Changing a minibinder against Monocercomonoides exilis Rpb8-PA

The target was the putative Rpb8-PA protein of Monocercomonoides exilis.

Target sequence: MSTRAIISDIFLVTAVDSEGKRFKSVSRIEAKSDSFDFRLRLDYNCDIYNLPLGQSFSLAISPITDETLIPSYDYVMSGTVFKEEFEKPDKLVLYASFGGLLMELVGLAPHLEKIVQDDEIYLLIKKI

Starting binder sequence: MMSFREAVEKAYKKGLINEEFKEALIKLVEEYPELDSEELLERLEKEMKNKSLYEIIKHVLEEQ

Modelled complex:
């Protein structure tokens, strides 16, 4: 079976716009994942989608060359991983931009090392 | 030394920001023509409180 997603986990929204809201159409969430202990900070277009505090959602990351998952998800953004850095010896922080909407994804290095700087990706979200 | 405007243009060419965000950042440059790239970056973070664009533009500035 081909690699459908590089990252796939269930997240729970733990904060919404905790540092204020800069743009009416952009909301920033903080979330933590169930299986792989990811921590996420994510901007998204809140004109077309809603991720309120306490919402559980499925998040997947796939290569830009793989569009097969898109029909199964509610909200999709495409973008570029522009920076990857160690937070701790065993923890990576992955930074991606979706046209100016930022993702910060923190996790154990083995879980994130498949994604490297300059990778083009889809970020796919589906409410559960 | 890369200017803020050059960093914004590079970020746009790399696909890190869309045209709407590019135009907003260029307006910031035009509003404060006396400020250098470090000062404009600081203003983006502190006055506009846009951590996302700050991180993106900061990255582009640091690559040079």
């Amino acid at each position: 079976m081909s690699t459908r997603a590089i990252i796939s986990d269930i997240f729970l929204v733990t904060a919404v716009d905790s540092e204020g809201k800069r743009f009416k159409s952009v909301s920033r969430i903080e979330a933590k994942s169930d299986s792989f202990d990811f921590r996420l900070r994510l901007d998204y277009n809140c004109d077309i989608y809603n991720l309120p505090l306490g919402q559980s959602f499925s998040l997947a990351i796939s290569p830009i060359t793989d569009e097969t998952l898109i029909p199964s998800y509610d909200y999709v953004m495409s973008g570029t991983v522009f920076k990857e850095e160690f937070e701790k010896p065993d923890k990576l922080v992955l930074y991606a931009s979706f046209g100016g909407l930022l993702m910060e994804l923190v996790g154990l290095a083995p879980h994130l090392e498949k994604i490297v700087q300059d990778d083009e990706i889809y970020l796919l979200i589906k409410k559960i | 030394m890369m200017s803020f405007r050059e960093a914004v243009e590079k970020a746009y060419k790399k696909g890190l920001i869309n045209e709407e965000f590019k135009e907003a950042l260029i307006k910031l440059v035009e509003e404060y023509p006396e400020l250098d790239s470090e000062e404009l970056l600081e203003r983006l973070e502190k006055e506009m409180k846009n951590k996302s664009l700050y991180e993106i533009i900061k990255h582009v500035l640091e690559e040079q």

All structures and effects on binding described here were computed from models of the complex, not measured.

The first mutant combined L16Y and K51R. The binder's loop residue L16 had packed on the target's T80, F82 and S97, with backbone hydrogen bonds to S97 and G100, while K51 in helix 4 formed a salt bridge with the target's E19. Introduced into the starting sequence, the pair produced a large predicted loss in binding. Y16 kept the backbone bonds and reached the target's D118 but no longer packed on S97. R51 traded E19 for the target's E104, near the positive R28 and R41. A poor fit for the bulky tyrosine may have contributed.

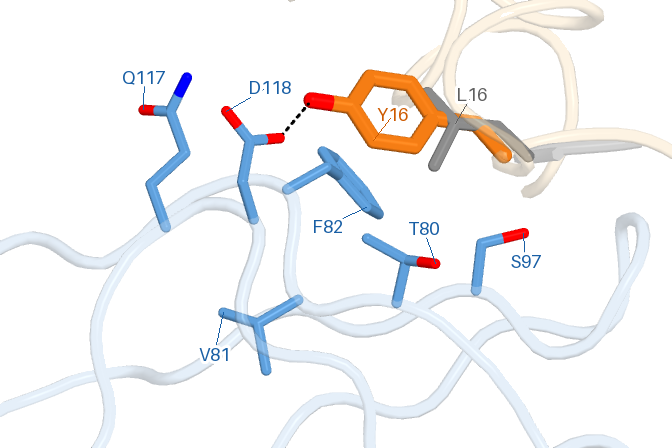
L16Y near the target's T80, F82, S97 and D118, with the old side chain gray, the new one orange and target residues blue. Throughout, dashed lines are the polar contacts of just the one model drawn; the text counts only contacts that most of the models share.

Next came the loop changes I17Y and E47R. I17 had grazed the target's G99 and G100, and E47 had no steady partner. Engineered into the parent sequence, they greatly loosened predicted binding. The complex could not be modelled reliably, and such sparse original contacts did not explain why.

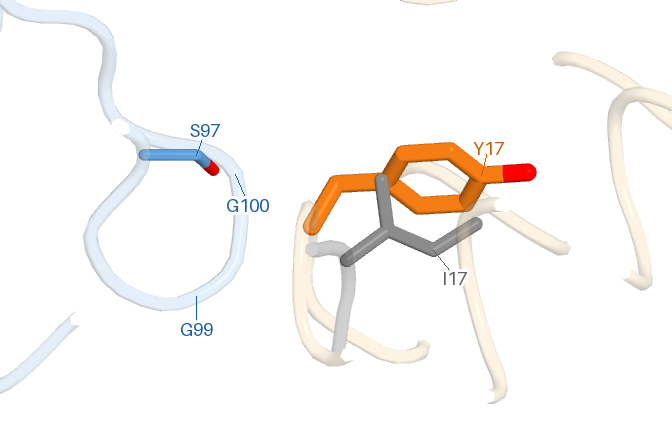
I17Y beside the target's S97, G99 and G100.

L16A and I17K altered neighbors that had rested on the target's T80, F82 and S97 and brushed its G99 and G100, respectively. As a result, computed affinity fell sharply. No dependable pose emerged. Alanine probably removed useful hydrophobic packing, though the added lysine charge could also have mattered.

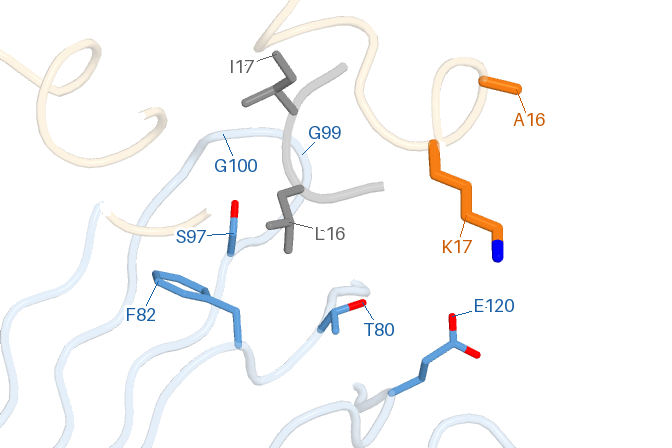
L16A and I17K laid onto the parent's pose, near the target's F82, S97, G99 and G100.

M48I was paired with I56T. The backbone of loop residue M48 had hydrogen-bonded to the target's R22, and I56 in helix 4 had packed on its F82, S97 and G100. Introducing both produced a large loss in modelled binding. The binder's placement became uncertain. Threonine, smaller and more polar than isoleucine, plausibly covered the F82 patch less well.

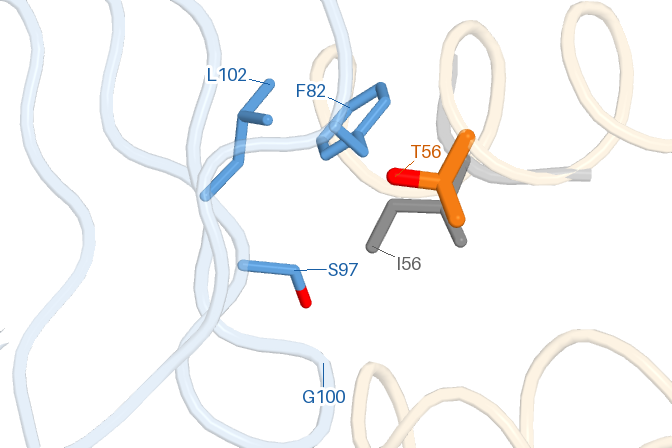
I56T laid onto the parent's pose, among the target's F82, S97, G100 and L102.

M48D and N50D put acids at two loop positions that had touched the target's R22, through a backbone bond and packing, respectively. The changes loosened predicted binding considerably. D48 formed a salt bridge with R22, but D50, whose backbone bonded to the target's R28, lay near its negative D43. The binder's E55 also lost a salt bridge to the target's K83. These costs may have outweighed the new charge pair.

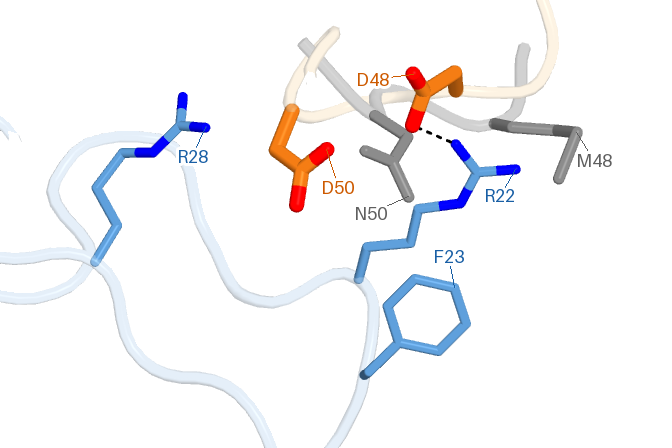
N50D and M48D near the target's R22, F23 and R28.

G15H and K49Q changed loop residues that had only skimmed the target's G99 and R22, respectively. Predicted affinity decreased. H15 still skimmed G99, and Q49 had no lasting contact. These small differences offered no clear explanation.

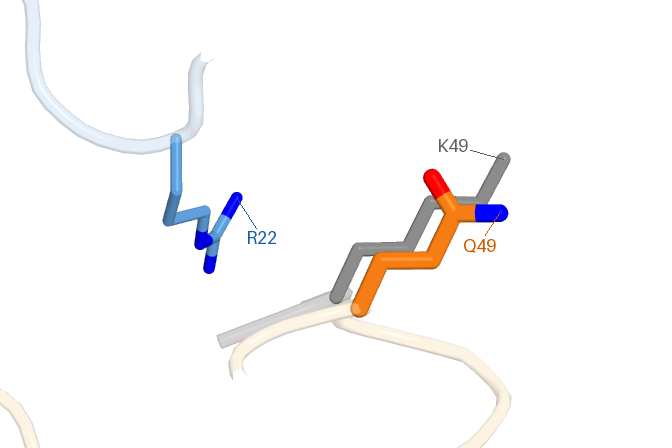
K49Q beside the target's R22.

In the L53V and E63D mutant, each side chain was shortened by one carbon. L53 in helix 4 had lightly touched the target's G100, and loop residue E63 its Q117. Together they produced a large computed loss in binding. No convincing complex was obtained. The contacts did not account for this, although valine is less favorable in helices than leucine.

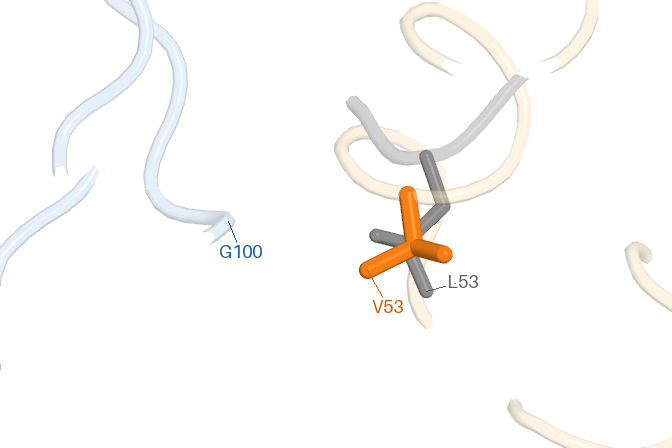
L53V beside the target's G100.

I17V and M48R followed. I17 had sat at the edge of the target's G99 and G100, and M48 had offered a backbone bond to its R22. Engineered into the parent sequence, the pair tightened predicted binding, and this mutant became the new parent. V17 touched the same glycines lightly, while R48 had no steady partner, so the contacts left the gain unexplained.

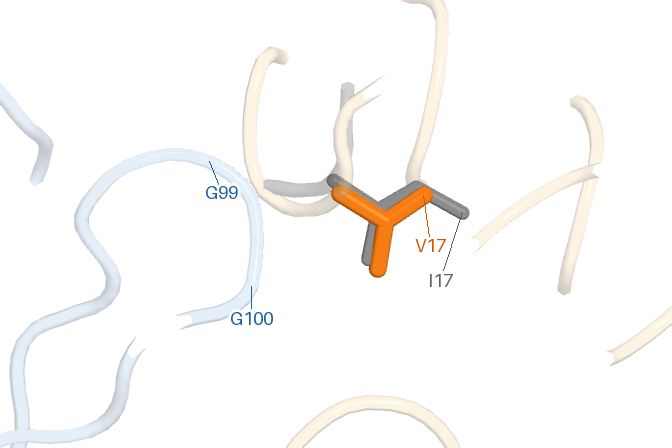
I17V next to the target's G99 and G100.

S52K and I56E placed charges in helix 4. S52 had hydrogen-bonded to the target's D43 and packed on its L102, and I56 had covered its F82, S97 and G100. Modelled affinity dropped steeply. The prediction settled on no trustworthy arrangement. Burying glutamate against F82 would probably be costly, and lysine may have been too long for serine's place.

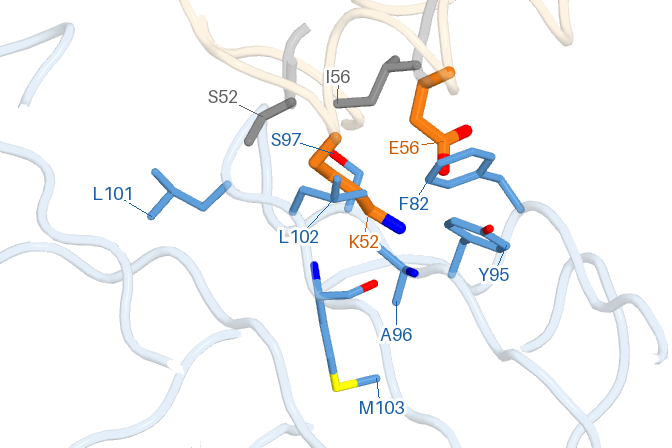
I56E and S52K laid onto the parent's pose, near the target's F82, S97 and L102.

The next mutant carried K14R and S52N. K14 in helix 1 had just reached the target's T80, while S52 lay against its D43 and L102. Introduced into the parent sequence, they produced a predicted gain in binding, and both were kept. R14 only grazed the target's D118. N52 stayed on L102 but now hydrogen-bonded to the backbone of the target's G100. Elsewhere, the binder's A24 gained packing on the target's F23 and R48 formed a salt bridge with its E19, although N50 stopped packing on its R22. Asparagine's slightly longer polar reach may have helped seat the binder, but R14's share was not separated.

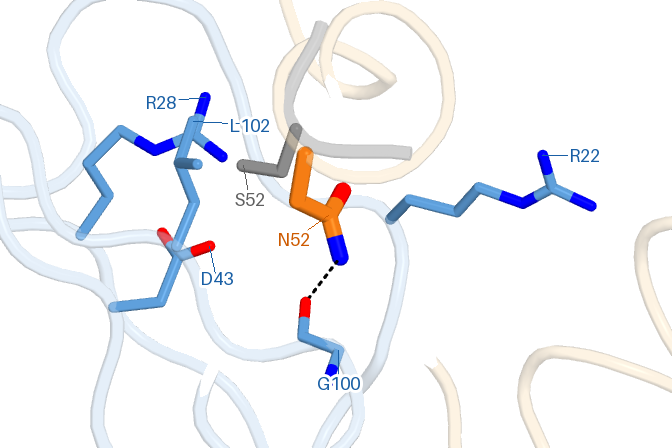
S52N among the target's R28, D43, G100 and L102.

K51R returned, now with E55Q, also in helix 4. In this parent, K51 packed on the target's R28 and formed a salt bridge with its E104. E55 paired with the target's K83 and packed on its L102, but also lay near the like-charged E104. The changes tightened computed binding and were carried forward. R51 kept the E104 bridge and packed against that residue, despite the target's positive R41 nearby. Q55 gave up the K83 bridge and rested on the target's Y95 and L102, while the backbone of binder K49 bonded to R28. Neutral glutamine probably relieved repulsion from E104. K51R had now appeared in both a loss and a gain, so its own value remained uncertain.

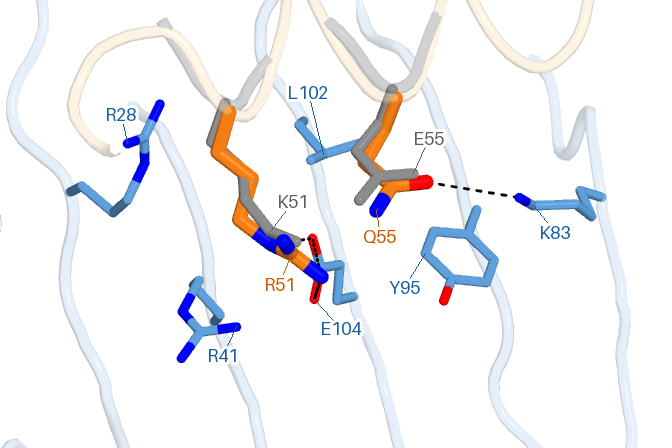
E55Q and K51R near the target's R41, K83, Y95, L102 and E104.

L16I was tried with R48Y. L16 had packed on the target's F82 and S97, and R48 had a salt bridge to its E19 and a backbone bond to its R28. Predicted affinity decreased greatly. The binder had no well-defined position on the target. Tyrosine could not supply the salt bridge, and isoleucine's branching near the backbone may have suited the loop poorly.

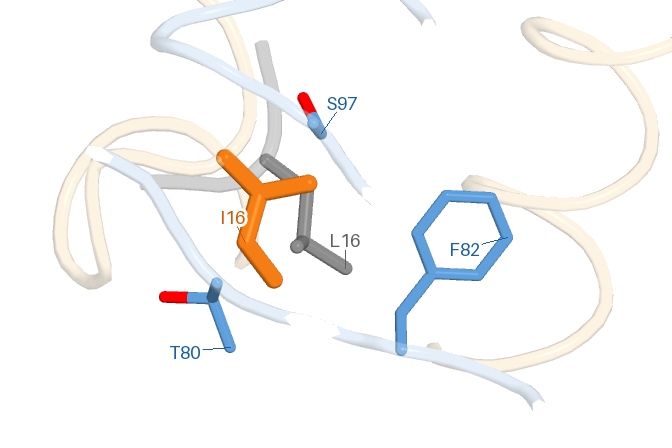
L16I near the target's T80, F82 and S97.

R14P and L53I both fell in helices. R14 had brushed the target's D118, and L53 by now packed on its F23. Introducing them produced a large loss in predicted binding. The modelled complex was unreliable. Proline lacks the backbone hydrogen that helices use and may have distorted helix 1, or isoleucine may have fitted F23 less well.

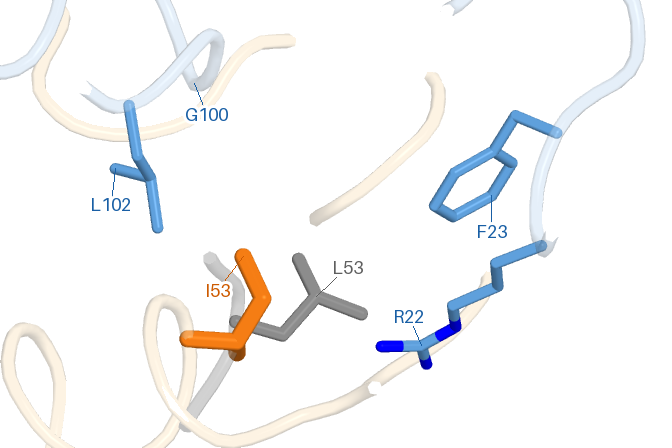
L53I near the target's R22, F23, G100 and L102.

N18G and N50D altered two loops. N18 had made a backbone-to-backbone hydrogen bond with the target's G99, and N50 had hydrogen-bonded to its R22. The pair substantially loosened modelled binding. G18 kept the backbone bond, and salt bridges appeared from D50 to the target's R22 and from R14 to its D118. However, the binder's R48 lost its hold on the target's E19 and R28 and lay near the positive R22. The acid may have rearranged this loop, while glycine may have made the other too flexible.

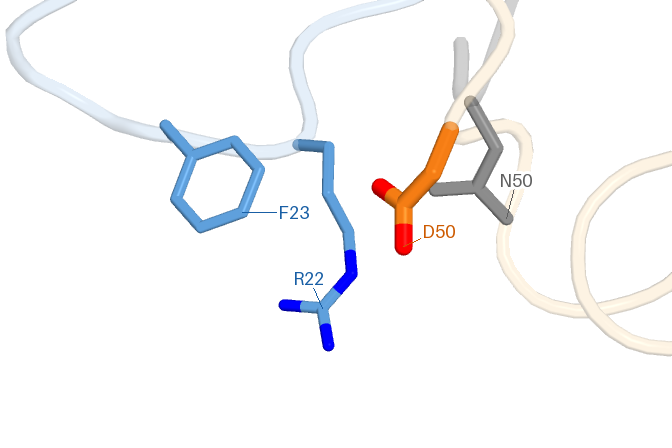
N50D beside the target's R22 and F23.

L16Q and F21L changed two hydrophobic residues. L16 had rested on the target's F82 and S97, and F21 in helix 2 had spanned its F23, V26, G99, G100 and L101. As a result, expected affinity fell a long way. No credible binding mode was found. A polar glutamine and a smaller leucine probably covered these largely nonpolar surfaces less well.

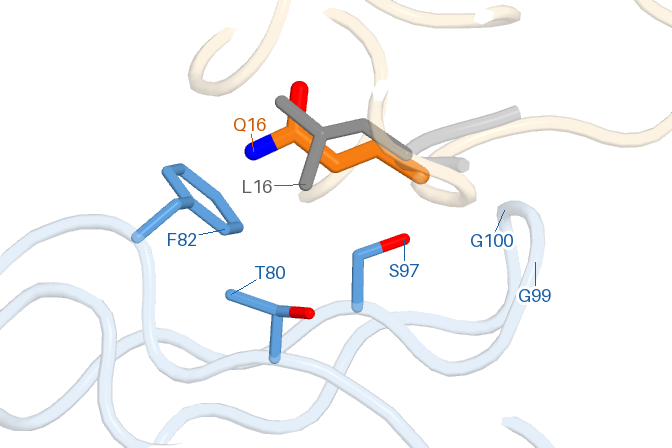
L16Q laid onto the parent's pose, near the target's T80, F82, S97 and G100.

F21L was also combined with E20Y. Both original helix 2 residues had packed on the target's F23, with F21 extending to its V26 and G99 through L101. Introduced into the parent sequence, they produced a large computed loss in binding. The pose was again uncertain. Any packing from tyrosine seemed unable to replace the F21 ring, although F21L was never tested alone.

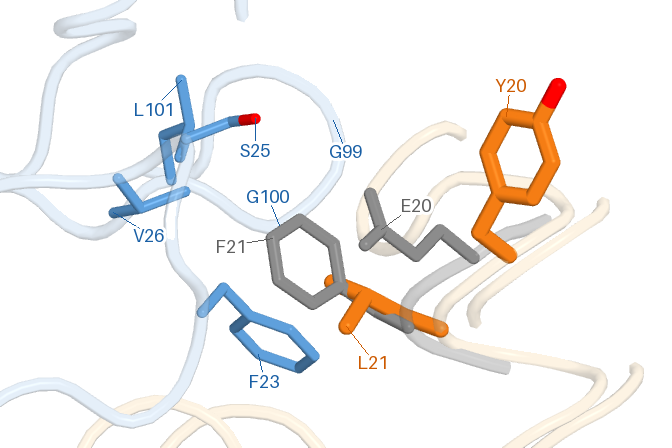
F21L and E20Y near the target's F23, V26, G100 and L101.

R48M and N52S restored two starting residues. R48 had engaged the target's E19 and R28, and N52 had hydrogen-bonded to its R28 and G100 backbone while packing on L102. The changes loosened predicted binding markedly. M48 merely grazed the target's R22, and S52 returned to its D43 while staying on L102. The binder's K49 lost a backbone bond to the target's E19, and F21 and A24 lost packing on its V26 and F23, respectively. Gains elsewhere, including a salt bridge from R14 to the target's D118, did not compensate. This suggested that R48, N52 or both supported the wider interface.

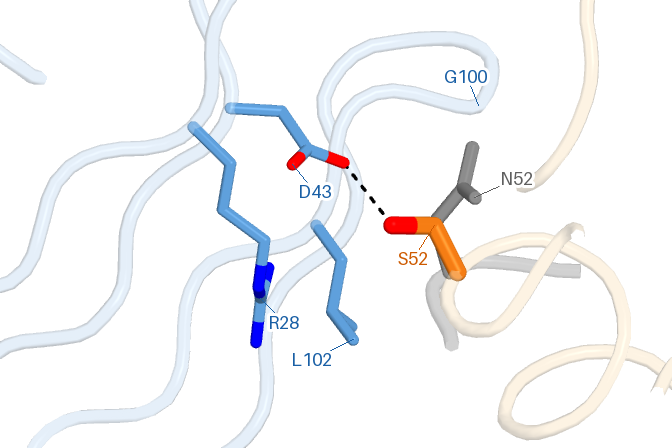
N52S among the target's R28, D43, G100 and L102.

N52K and Q55I replaced two amides in helix 4. N52 had linked the target's R28 and G100, and Q55 had lain on its Y95 and L102. Computed affinity decreased sharply. The binder could not be placed with confidence. Lysine may have been too long at 52 and repelled by R28, while isoleucine's effect remained unknown.

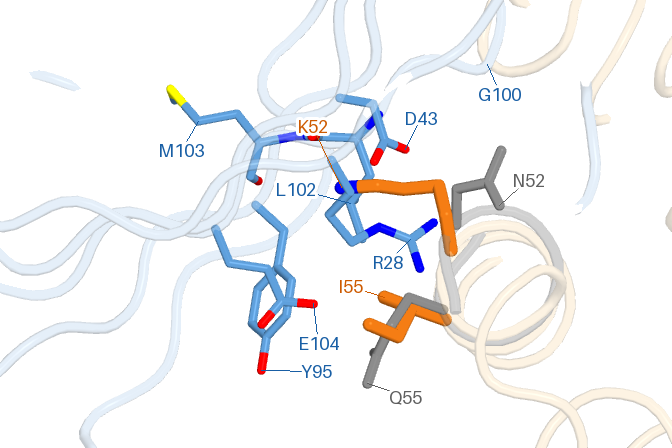
N52K and Q55I laid onto the parent's pose, near the target's R28, Y95, G100 and L102.

N18A was paired with H59I. Loop residue N18 had bonded backbone to backbone with the target's G99, and H59 in helix 4 had packed on its F82 and hydrogen-bonded to that residue's backbone. They produced a large predicted loss in binding. The model gave no secure pose. Isoleucine's side chain could not replace histidine's hydrogen bond, and alanine may have changed the loop's shape.

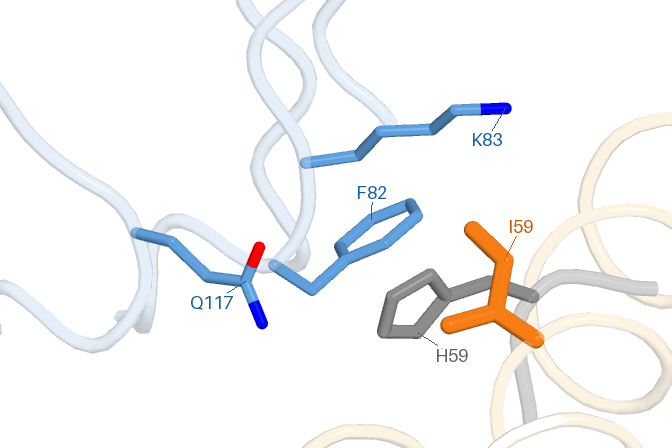
H59I near the target's F82, K83 and Q117.

The best design overall carried K14R, I17V, M48R, K51R, S52N and E55Q. Its interface was confidently modelled, and its predicted binding was far better than that of the starting binder.

Final binder sequence: MMSFREAVEKAYKRGLVNEEFKEALIKLVEEYPELDSEELLERLEKERKNRNLYQIIKHVLEEQ

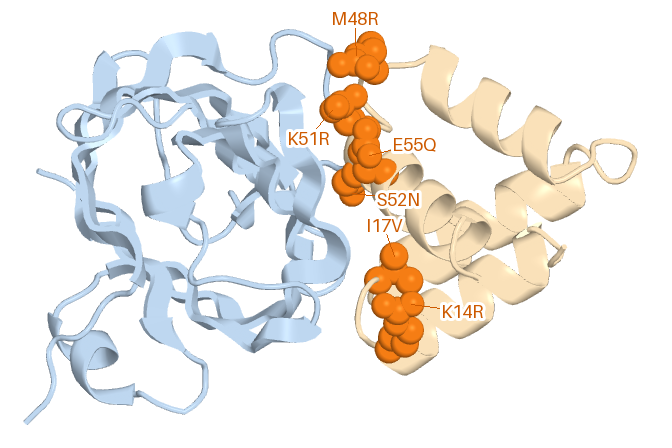
The final complex, with the target pale blue, the binder pale orange and side chains that differ from the start shown as orange spheres.

Because every mutant carried two changes, the preferences at single positions were inferences. The predictions favored hydrophobic binder residues over two target patches: L16 and I56 on F82 and S97, and the F21 ring on F23, V26 and G99 through L101, with A24 and L53 also against F23. Hydrogen bonds appeared to position this packing, from the backbones of the binder's L16 and N18 to the target's S97, G99 and G100, and from H59 to the target's F82 backbone.

Around these patches, the predictions favored a short, neutral amide at binder position 52 to reach the target's R28 and G100, neutral glutamine at 55 over its Y95 and L102, and positive side chains at 48 and 51 facing its E19 and E104. They disfavored mutants that resized or reshaped L16, shrank F21, made I56 polar, put lysine at 52 or placed aspartate at 50, even when a new salt bridge formed.